Side-chain substitutions in a minibinder against HyaE

The target was hydrogenase-1 operon protein HyaE from Rhodocyclus tenuis.

Target sequence: MSSLLHSPARRPEEHPLLQALLVRHGYPSLTPESLPDFLALPGESALFFVEDPQRFGETLDLAVILPELVAASPRPLRAGVLMPAAARALAPRYGIQRWPALVFVRGNDYLGALEGTHDWSEYLRLMPQLLAAAGTPAPVVGVPLTRLTSAAGAAS

Starting minibinder: SELAKKIFDLLKEAVESKDIEKSVELAEEIEEILEEAIEKSENPKKVFYEIMFEVFKRRPSAYSKSEKEKLFMSILRLLFRAMLRQFPQLSQ

Predicted starting complex, target first:
């Protein structure tokens, strides 16, 4: 059987710039199973929803700037990375429809999201505003979302 | 050009600043410079690409392979794409 596997493009989580977030910056790779423990930590968190960089090239630029955004935060901010499979599984919980995305949470409360491509000044300007939000209750992981379909809070 | 040098200097300062409010102000100034140049030009695509190319050429060699160069380049690419979204004629 000849080799049918050839492209690192099918393994976006192996990209060096994404791996640097895990290895150099210590941001955990989150899954639906590990997310509840991460959210139980006190304070605010940024959830980085990753997609295939070959389809969404700005994913890598957001990966490069994310540590600077965390460092620039007016409050302590944790970051966690959702690689493509986890990102797709958790996107419905936060209403994510455009990639890459940053979702800001405080425990189970949703503070807002920056979906799709933004310039650097927009990330710097909008992030503090989202982190200052009162937040809305997010459903407990594993609870059906159908009863929360009227909720709003997407970033502009 | 003199606009490219100004944009380069502002971006370099924004990347090196630890003051987020100053970094936002510098980024907004860069955007305003580009918007004005595009809106006042008879050939916006030519002006925009000439400015962006000159900014790319001016990056210091001392930045090469540093974390600051990666940040500078990522910010510049995000700015480039944002301008294309705001001014679709640049991508024609």
């Amino acid at each position: 059987m000849s080799s049918l596997l050839h492209s690192p493009a099918r393994r976006p989580e192996e990209h060096p710039l994404l791996q640097a977030l895990l290895v150099r910056h210590g941001y955990p790779s989150l899954t639906p199973e590990s997310l509840p423990d991460f959210l139980a930590l006190p304070g605010e968190s940024a959830l980085f929803f990753v997609e295939d960089p070959q389809r969404f090239g700005e994913t890598l630029d957001l990966a490069v700037i994310l540590p600077e955004l965390v460092a620039a935060s007016p409050r302590p901010l944790r970051a966690g990375v959702l690689m493509p499979a986890a990102a797709r599984a958790l996107a419905p919980r936060y209403g994510i429809q455009r990639w890459p995305a940053l979702v800001f949470v405080r425990g189970n409360d949703y503070l807002g999201a920056l979906e799709g491509t933004h310039d650097w000044s927009e990330y710097l300007r909008l992030m503090p505003q989202l982190l200052a939000a009162a937040g809305t209750p997010a459903p407990v992981v594993g609870v059906p979302l159908t009863r929360l379909t009227s909720a709003a809070g997407a970033a502009s | 050009s003199e606009l490219a040098k100004k944009i380069f200097d502002l971006l370099k300062e924004a990347v090196e600043s630890k003051d987020i409010e100053k970094s936002v102000e510098l980024a907004e100034e860069i955007e305003e410079i580009l918007e004005e140049a595009i809106e006042k030009s008879e050939n916006p695509k030519k002006v925009f690409y000439e400015i962006m190319f000159e900014v790319f050429k001016r990056r210091p060699s001392a930045y090469s392979k540093s974390e600051k160069e990666k940040l500078f380049m990522s910010i510049l690419r995000l700015l480039f794409r944002a301008m294309l979204r705001q001014f679709p004629q640049l991508s024609q």

All structures and binding effects described here were computed rather than measured.

The first variant changed Ile75 to Leu in the binder's fourth helix, and it was a far poorer predicted binder than the starting design, which remained the reference. Ile75 had rested against the target's Trp120, whereas the leucine variant could not be placed on the target with confidence. The two residues are alike in size and hydrophobicity, but isoleucine branches next to the backbone and leucine one carbon farther out, so this site may be sensitive to shape.

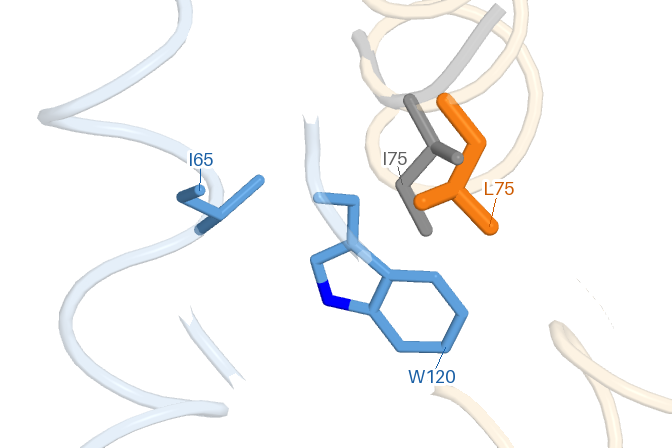
Ile75 to Leu, overlaid on the reference pose, with the old side chain in gray, the new one in orange and the target's Ile65 and Trp120 in blue. Here and below, any dashes link polar atoms that lie close in one sampled model; the discussion ignores those that don't recur across predictions.

Changing Glu31 to Tyr, in the binder's second helix, was predicted to destabilize the complex greatly. The glutamate had made a hydrogen bond to the target's Ser121 while sitting near another negative charge, the target's Asp119. Tyrosine removed the like charge, yet no reliable binding arrangement emerged. Its rigid ring may have fitted poorly where a flexible side chain had been.

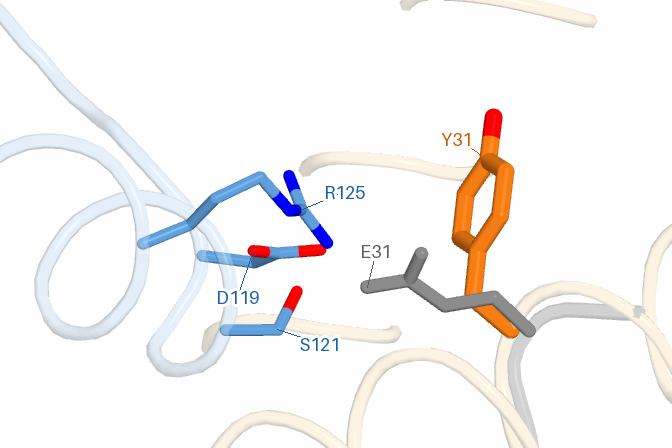
Glu31 to Tyr, superimposed on the reference pose beside the target's Asp119, Ser121 and Arg125.

A variant with Ser74 to Glu in the fourth helix underperformed badly in silico. The serine had touched the target's Asp61 and Val64 and formed a hydrogen bond with the aspartate. With glutamate, the binder's position became uncertain. A likely reason is that a longer, negatively charged side chain would both crowd this spot and repel Asp61.

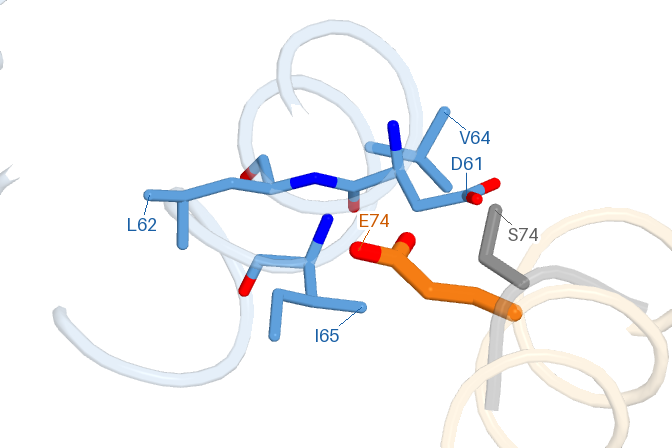
Ser74 to Glu, laid onto the reference pose with the target's Asp61, Leu62, Val64 and Ile65.

Substituting Glu28 to Lys in the second helix gave a poorer predicted binder. Glu28 had formed a salt bridge with the target's Arg125, and the variant yielded no dependable model of the complex. Reversing the charge presumably turned an attraction into a repulsion.

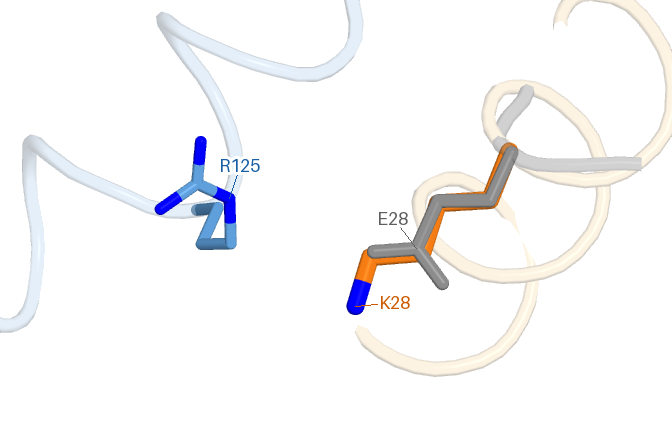
Glu28 to Lys, shown with the target's Arg125.

With Leu78 to Gln in the fourth helix, the design underperformed the reference in silico by a wide margin. The leucine had lain against the target's Asp61, and the glutamine variant had no well-defined placement. A polar amide can look like a natural neighbor for aspartate, but the leucine probably supplied nonpolar packing, and burying an amide is costly unless it finds hydrogen-bond partners.

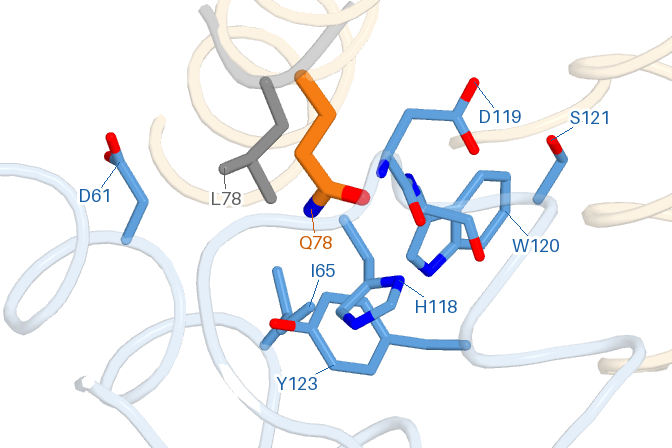
Leu78 to Gln, overlaid on the reference pose among target residues including Asp61, Ile65 and Trp120.

The next substitution, Glu28 to Arg in the second helix, was predicted to be strongly destabilizing. It gave up the glutamate that paired with the target's Arg125, and the modelled complex was too uncertain to show new contacts. Like lysine, arginine would set one positive charge against another, although the contacts do not explain why it fared worse than lysine.

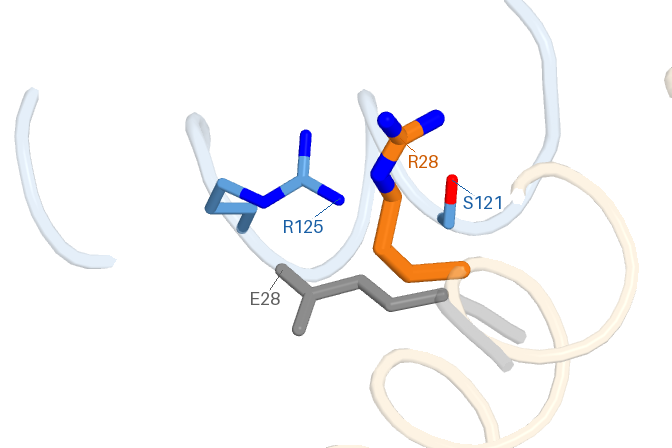
Glu28 to Arg, superimposed on the reference pose near the target's Ser121 and Arg125.

In the fourth helix, Glu67 to Tyr produced a much poorer predicted binder. Glu67 had made a salt bridge with the target's Arg24, and no convincing bound arrangement was found for the variant. An aromatic ring can stack against arginine, but here that possibility apparently did not make up for the lost charge pair.

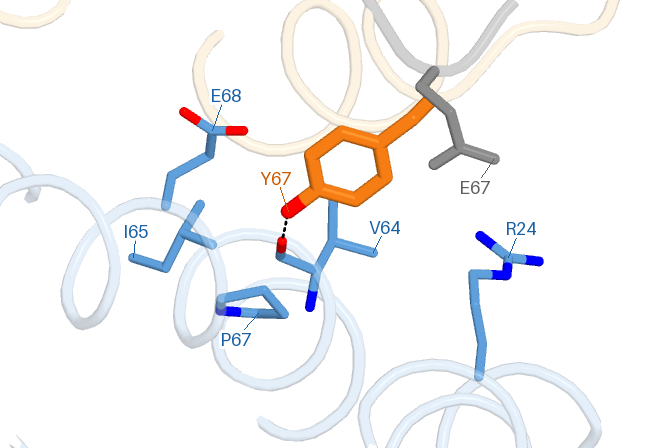
Glu67 to Tyr, with target residues including Arg24, Val64 and Glu68.

Changing the same binder residue, Glu67, to Gly also underperformed heavily in silico. Glycine left no side chain to reach the target's Arg24, and the binder's placement was again unresolved. Because a large ring and the smallest residue fared similarly, the missing negative charge was a plausible common cause. Glycine's flexibility may have loosened the helix as well.

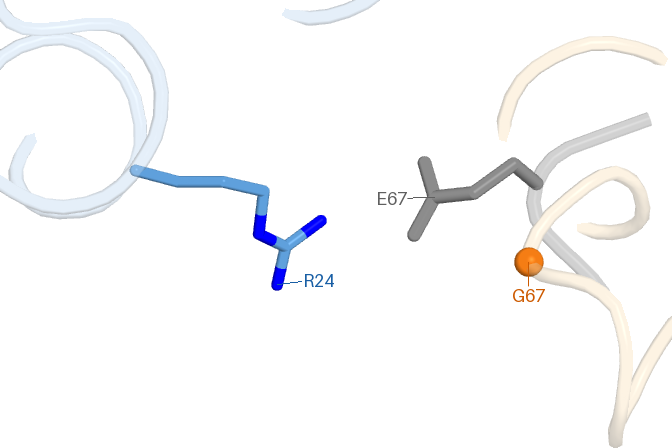
Glu67 to Gly, shown with the target's Arg24.

Lys70 to Tyr, a turn farther along the fourth helix, was predicted to destabilize the complex severely. The lysine had only grazed the target's Val64, yet the tyrosine variant could not be positioned reliably. So slight a contact does not explain so large an effect, though the ring may have needed more room than was available.

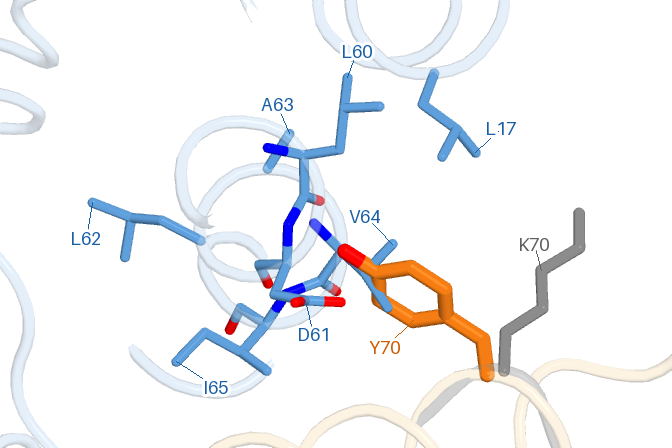
Lys70 to Tyr, laid onto the reference pose with target residues including Leu17, Asp61 and Val64.

Back in the second helix, Glu31 to Pro made a far poorer predicted binder. Proline's side chain could not reproduce the glutamate's hydrogen bond to the target's Ser121, and no trustworthy complex emerged. Proline also lacks the backbone amide hydrogen that helps hold a helix together, so distortion probably outweighed any relief from removing a negative charge near the target's Asp119.

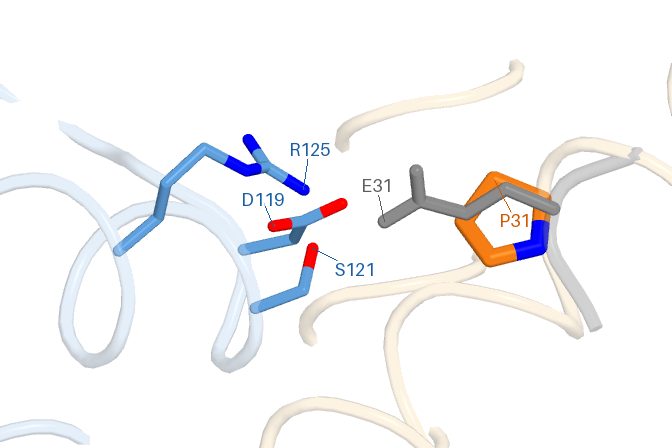
Glu31 to Pro, overlaid on the reference pose beside the target's Asp119, Ser121 and Arg125.

The variant carrying Glu67 to Ile in the fourth helix greatly underperformed in silico, leaving the starting design as the reference. Isoleucine had no charge to offer the target's Arg24, and the binding geometry was uncertain. Aromatic, minimal and aliphatic replacements had now all fared much worse, which suggested that the salt bridge was what this position contributed.

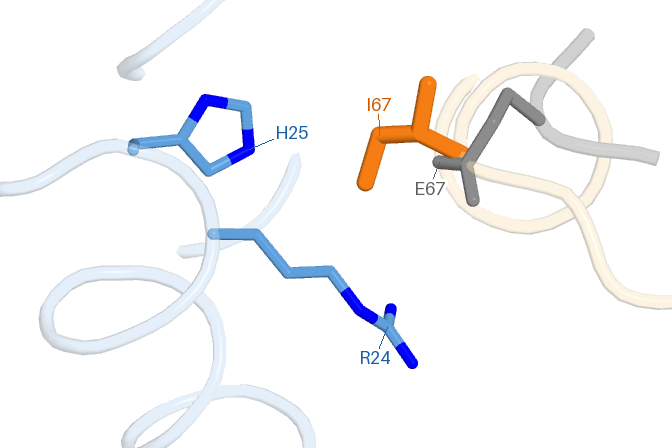
Glu67 to Ile, shown with the target's Arg24 and His25.

Ile75 to Val, in the fourth helix, outperformed the reference in silico and was carried forward. Valine sat against the target's Trp120 just as isoleucine had, so no new partner at this position accounted for the gain. Valine keeps the branch next to the backbone, which leucine lacks, and is one carbon smaller than either. That compact shape may have fitted more comfortably against the tryptophan ring.

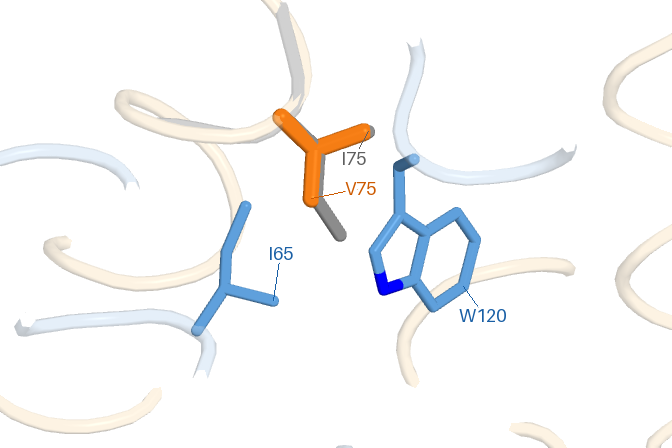
Ile75 to Val, with the target's Ile65 and Trp120.

On this new reference, Arg77 to Lys in the fourth helix was predicted to destabilize the complex and was not kept. Both side chains lay against the target's Asp61 and formed a salt bridge with it, so the contacts alone did not distinguish them. Arginine's flat guanidinium group offers more ways to hydrogen-bond to a carboxylate than lysine's amine does, which may have mattered even with the charge preserved.

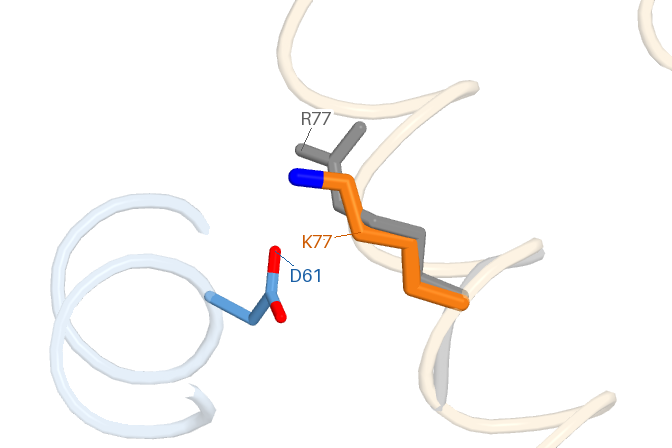
Arg77 to Lys, shown with the target's Asp61.

Next door in the binder, Leu78 to Ala gave a much poorer predicted binder. In the current reference, the leucine reached the target's Asp61, Ile65 and Thr117, while the alanine variant had no clear bound position. A lone methyl group would probably leave a gap between these residues. Together with the glutamine result, this suggested a need for both bulk and nonpolar character.

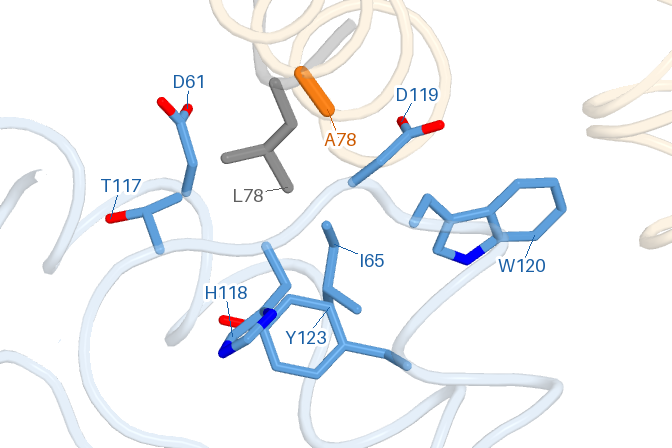
Leu78 to Ala, superimposed on the reference pose among target residues including Asp61, Ile65 and Thr117.

Ala27 to Ser, in the second helix, was predicted to stabilize the complex, and it joined Val75 in the reference. Like the alanine, the serine nestled against the target's Ser121. Elsewhere, the binder's Ala14 in the first helix lost its contact with the target's Trp120. A small polar residue may suit a polar neighbor, but no new hydrogen bond appeared, and the contacts left the gain unexplained.

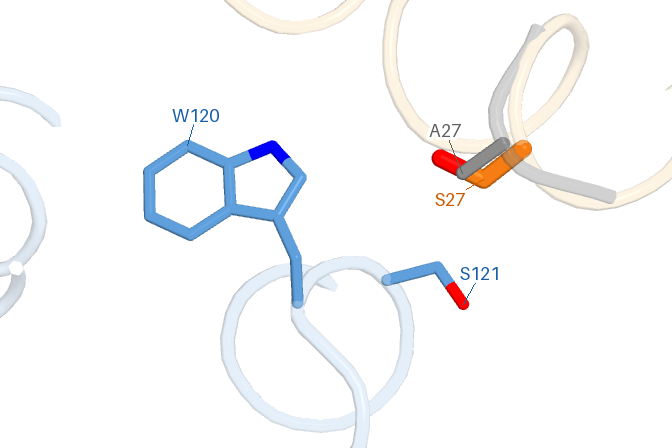
Ala27 to Ser, with the target's Trp120 and Ser121.

Changing Glu31 to Lys in the second helix yielded a better predicted binder, which became the reference. Just before this substitution, Glu31 was still close to the target's negatively charged Asp119 and no longer made its original hydrogen bond to the target's Ser121. Lysine formed both a salt bridge with Asp119 and a hydrogen bond with Ser121. Tyrosine and proline had also removed the negative charge, so the benefit probably came from supplying a complementary charge on a flexible side chain that suits a helix.

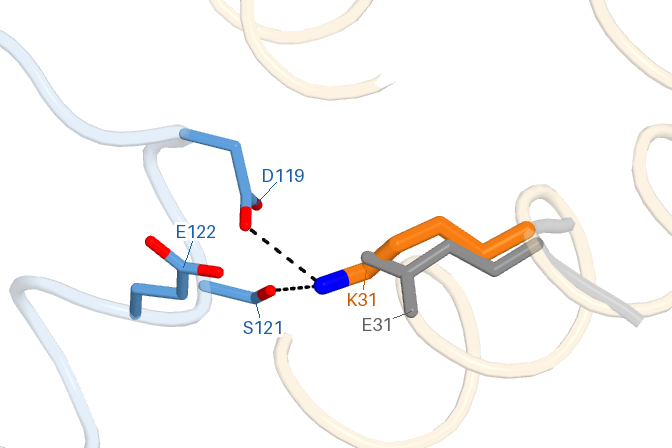
Glu31 to Lys, shown with the target's Asp119, Ser121 and Glu122.

With Ser27 and Lys31 in place in the binder, Val75 to Leu underperformed in silico, and valine stayed. Leucine kept the fourth helix's contact with the target's Trp120, but the surroundings shifted. The binder's Ser23 gained a hydrogen bond to that tryptophan, and its Glu28 came to touch the target's Ser121. Meanwhile, Lys31 lost its hydrogen bond to Ser121, and the binder's Leu71 lost contact with the target's Ile65. Leucine had now been disfavored in two backgrounds, perhaps because its shape forced the neighboring interface to adjust.

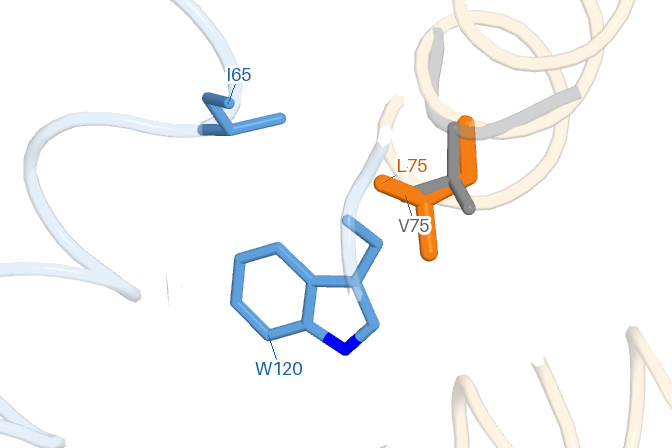
Val75 to Leu, with the target's Ile65 and Trp120.

Ser74 to Ala, in the fourth helix, performed about the same as the reference in silico, and serine was retained. Alanine still touched the target's Asp61 and Val64 but could not make the hydrogen bond to Asp61. Set beside the large predicted penalty for glutamate, this suggested that being small and uncharged mattered more here than having a hydroxyl group.

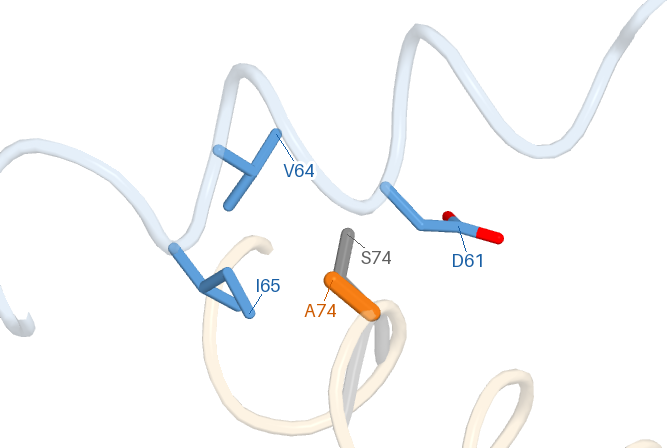
Ser74 to Ala, shown with the target's Asp61, Val64 and Ile65.

The best design overall combined Ile75 to Val, Ala27 to Ser and Glu31 to Lys. It was a far better predicted binder than the starting design, and its interface was modelled with confidence.

Final minibinder: SELAKKIFDLLKEAVESKDIEKSVELSEEIKEILEEAIEKSENPKKVFYEIMFEVFKRRPSAYSKSEKEKLFMSVLRLLFRAMLRQFPQLSQ

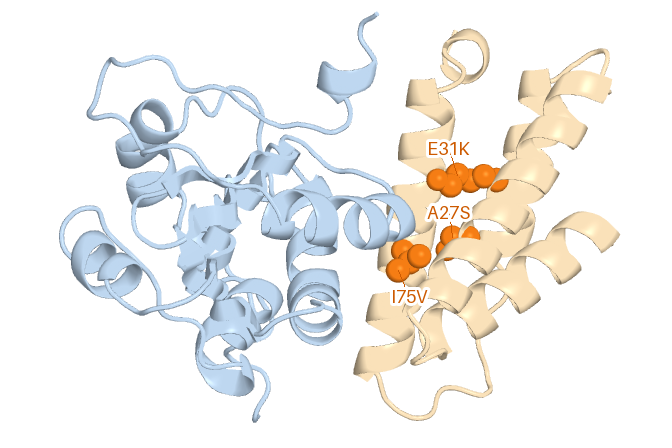
The whole final complex, with HyaE in pale blue, the binder in pale orange and its substituted side chains Ser27, Lys31 and Val75 as orange spheres.

Against HyaE, the predictions favored an interface carried by the binder's second and fourth helices, with charges matched to the target. Binder Glu67 paired with target Arg24, while binder Lys31, Arg77 and Arg81 met the target's Asp119, Asp61 and Glu58, respectively. Arginine was preferred to lysine at binder position 77. Glutamate was preferred to either positive residue at position 28, although its initial salt bridge was not among the final contacts.

For packing, the predictions favored a compact valine at binder position 75 against target Trp120, a bulky nonpolar leucine at 78, a small serine or alanine at 74, and serine over alanine at 27. Other contacts, like that of Arg81, were never probed by substitution. The binder's Ile20 and Val24 covered target Leu124, its Leu71 lay against target Ile65 and Glu68, its Ala82 touched target Asp119, and its Arg85 hydrogen-bonded to the backbone of target Thr117.

The computed results argued against placing like charges across the interface or giving up the binder's negative charge at position 67. They also disfavored leucine at 75, a small or polar residue at 78, tyrosine at 31 or 70, and proline at 31 within the second helix.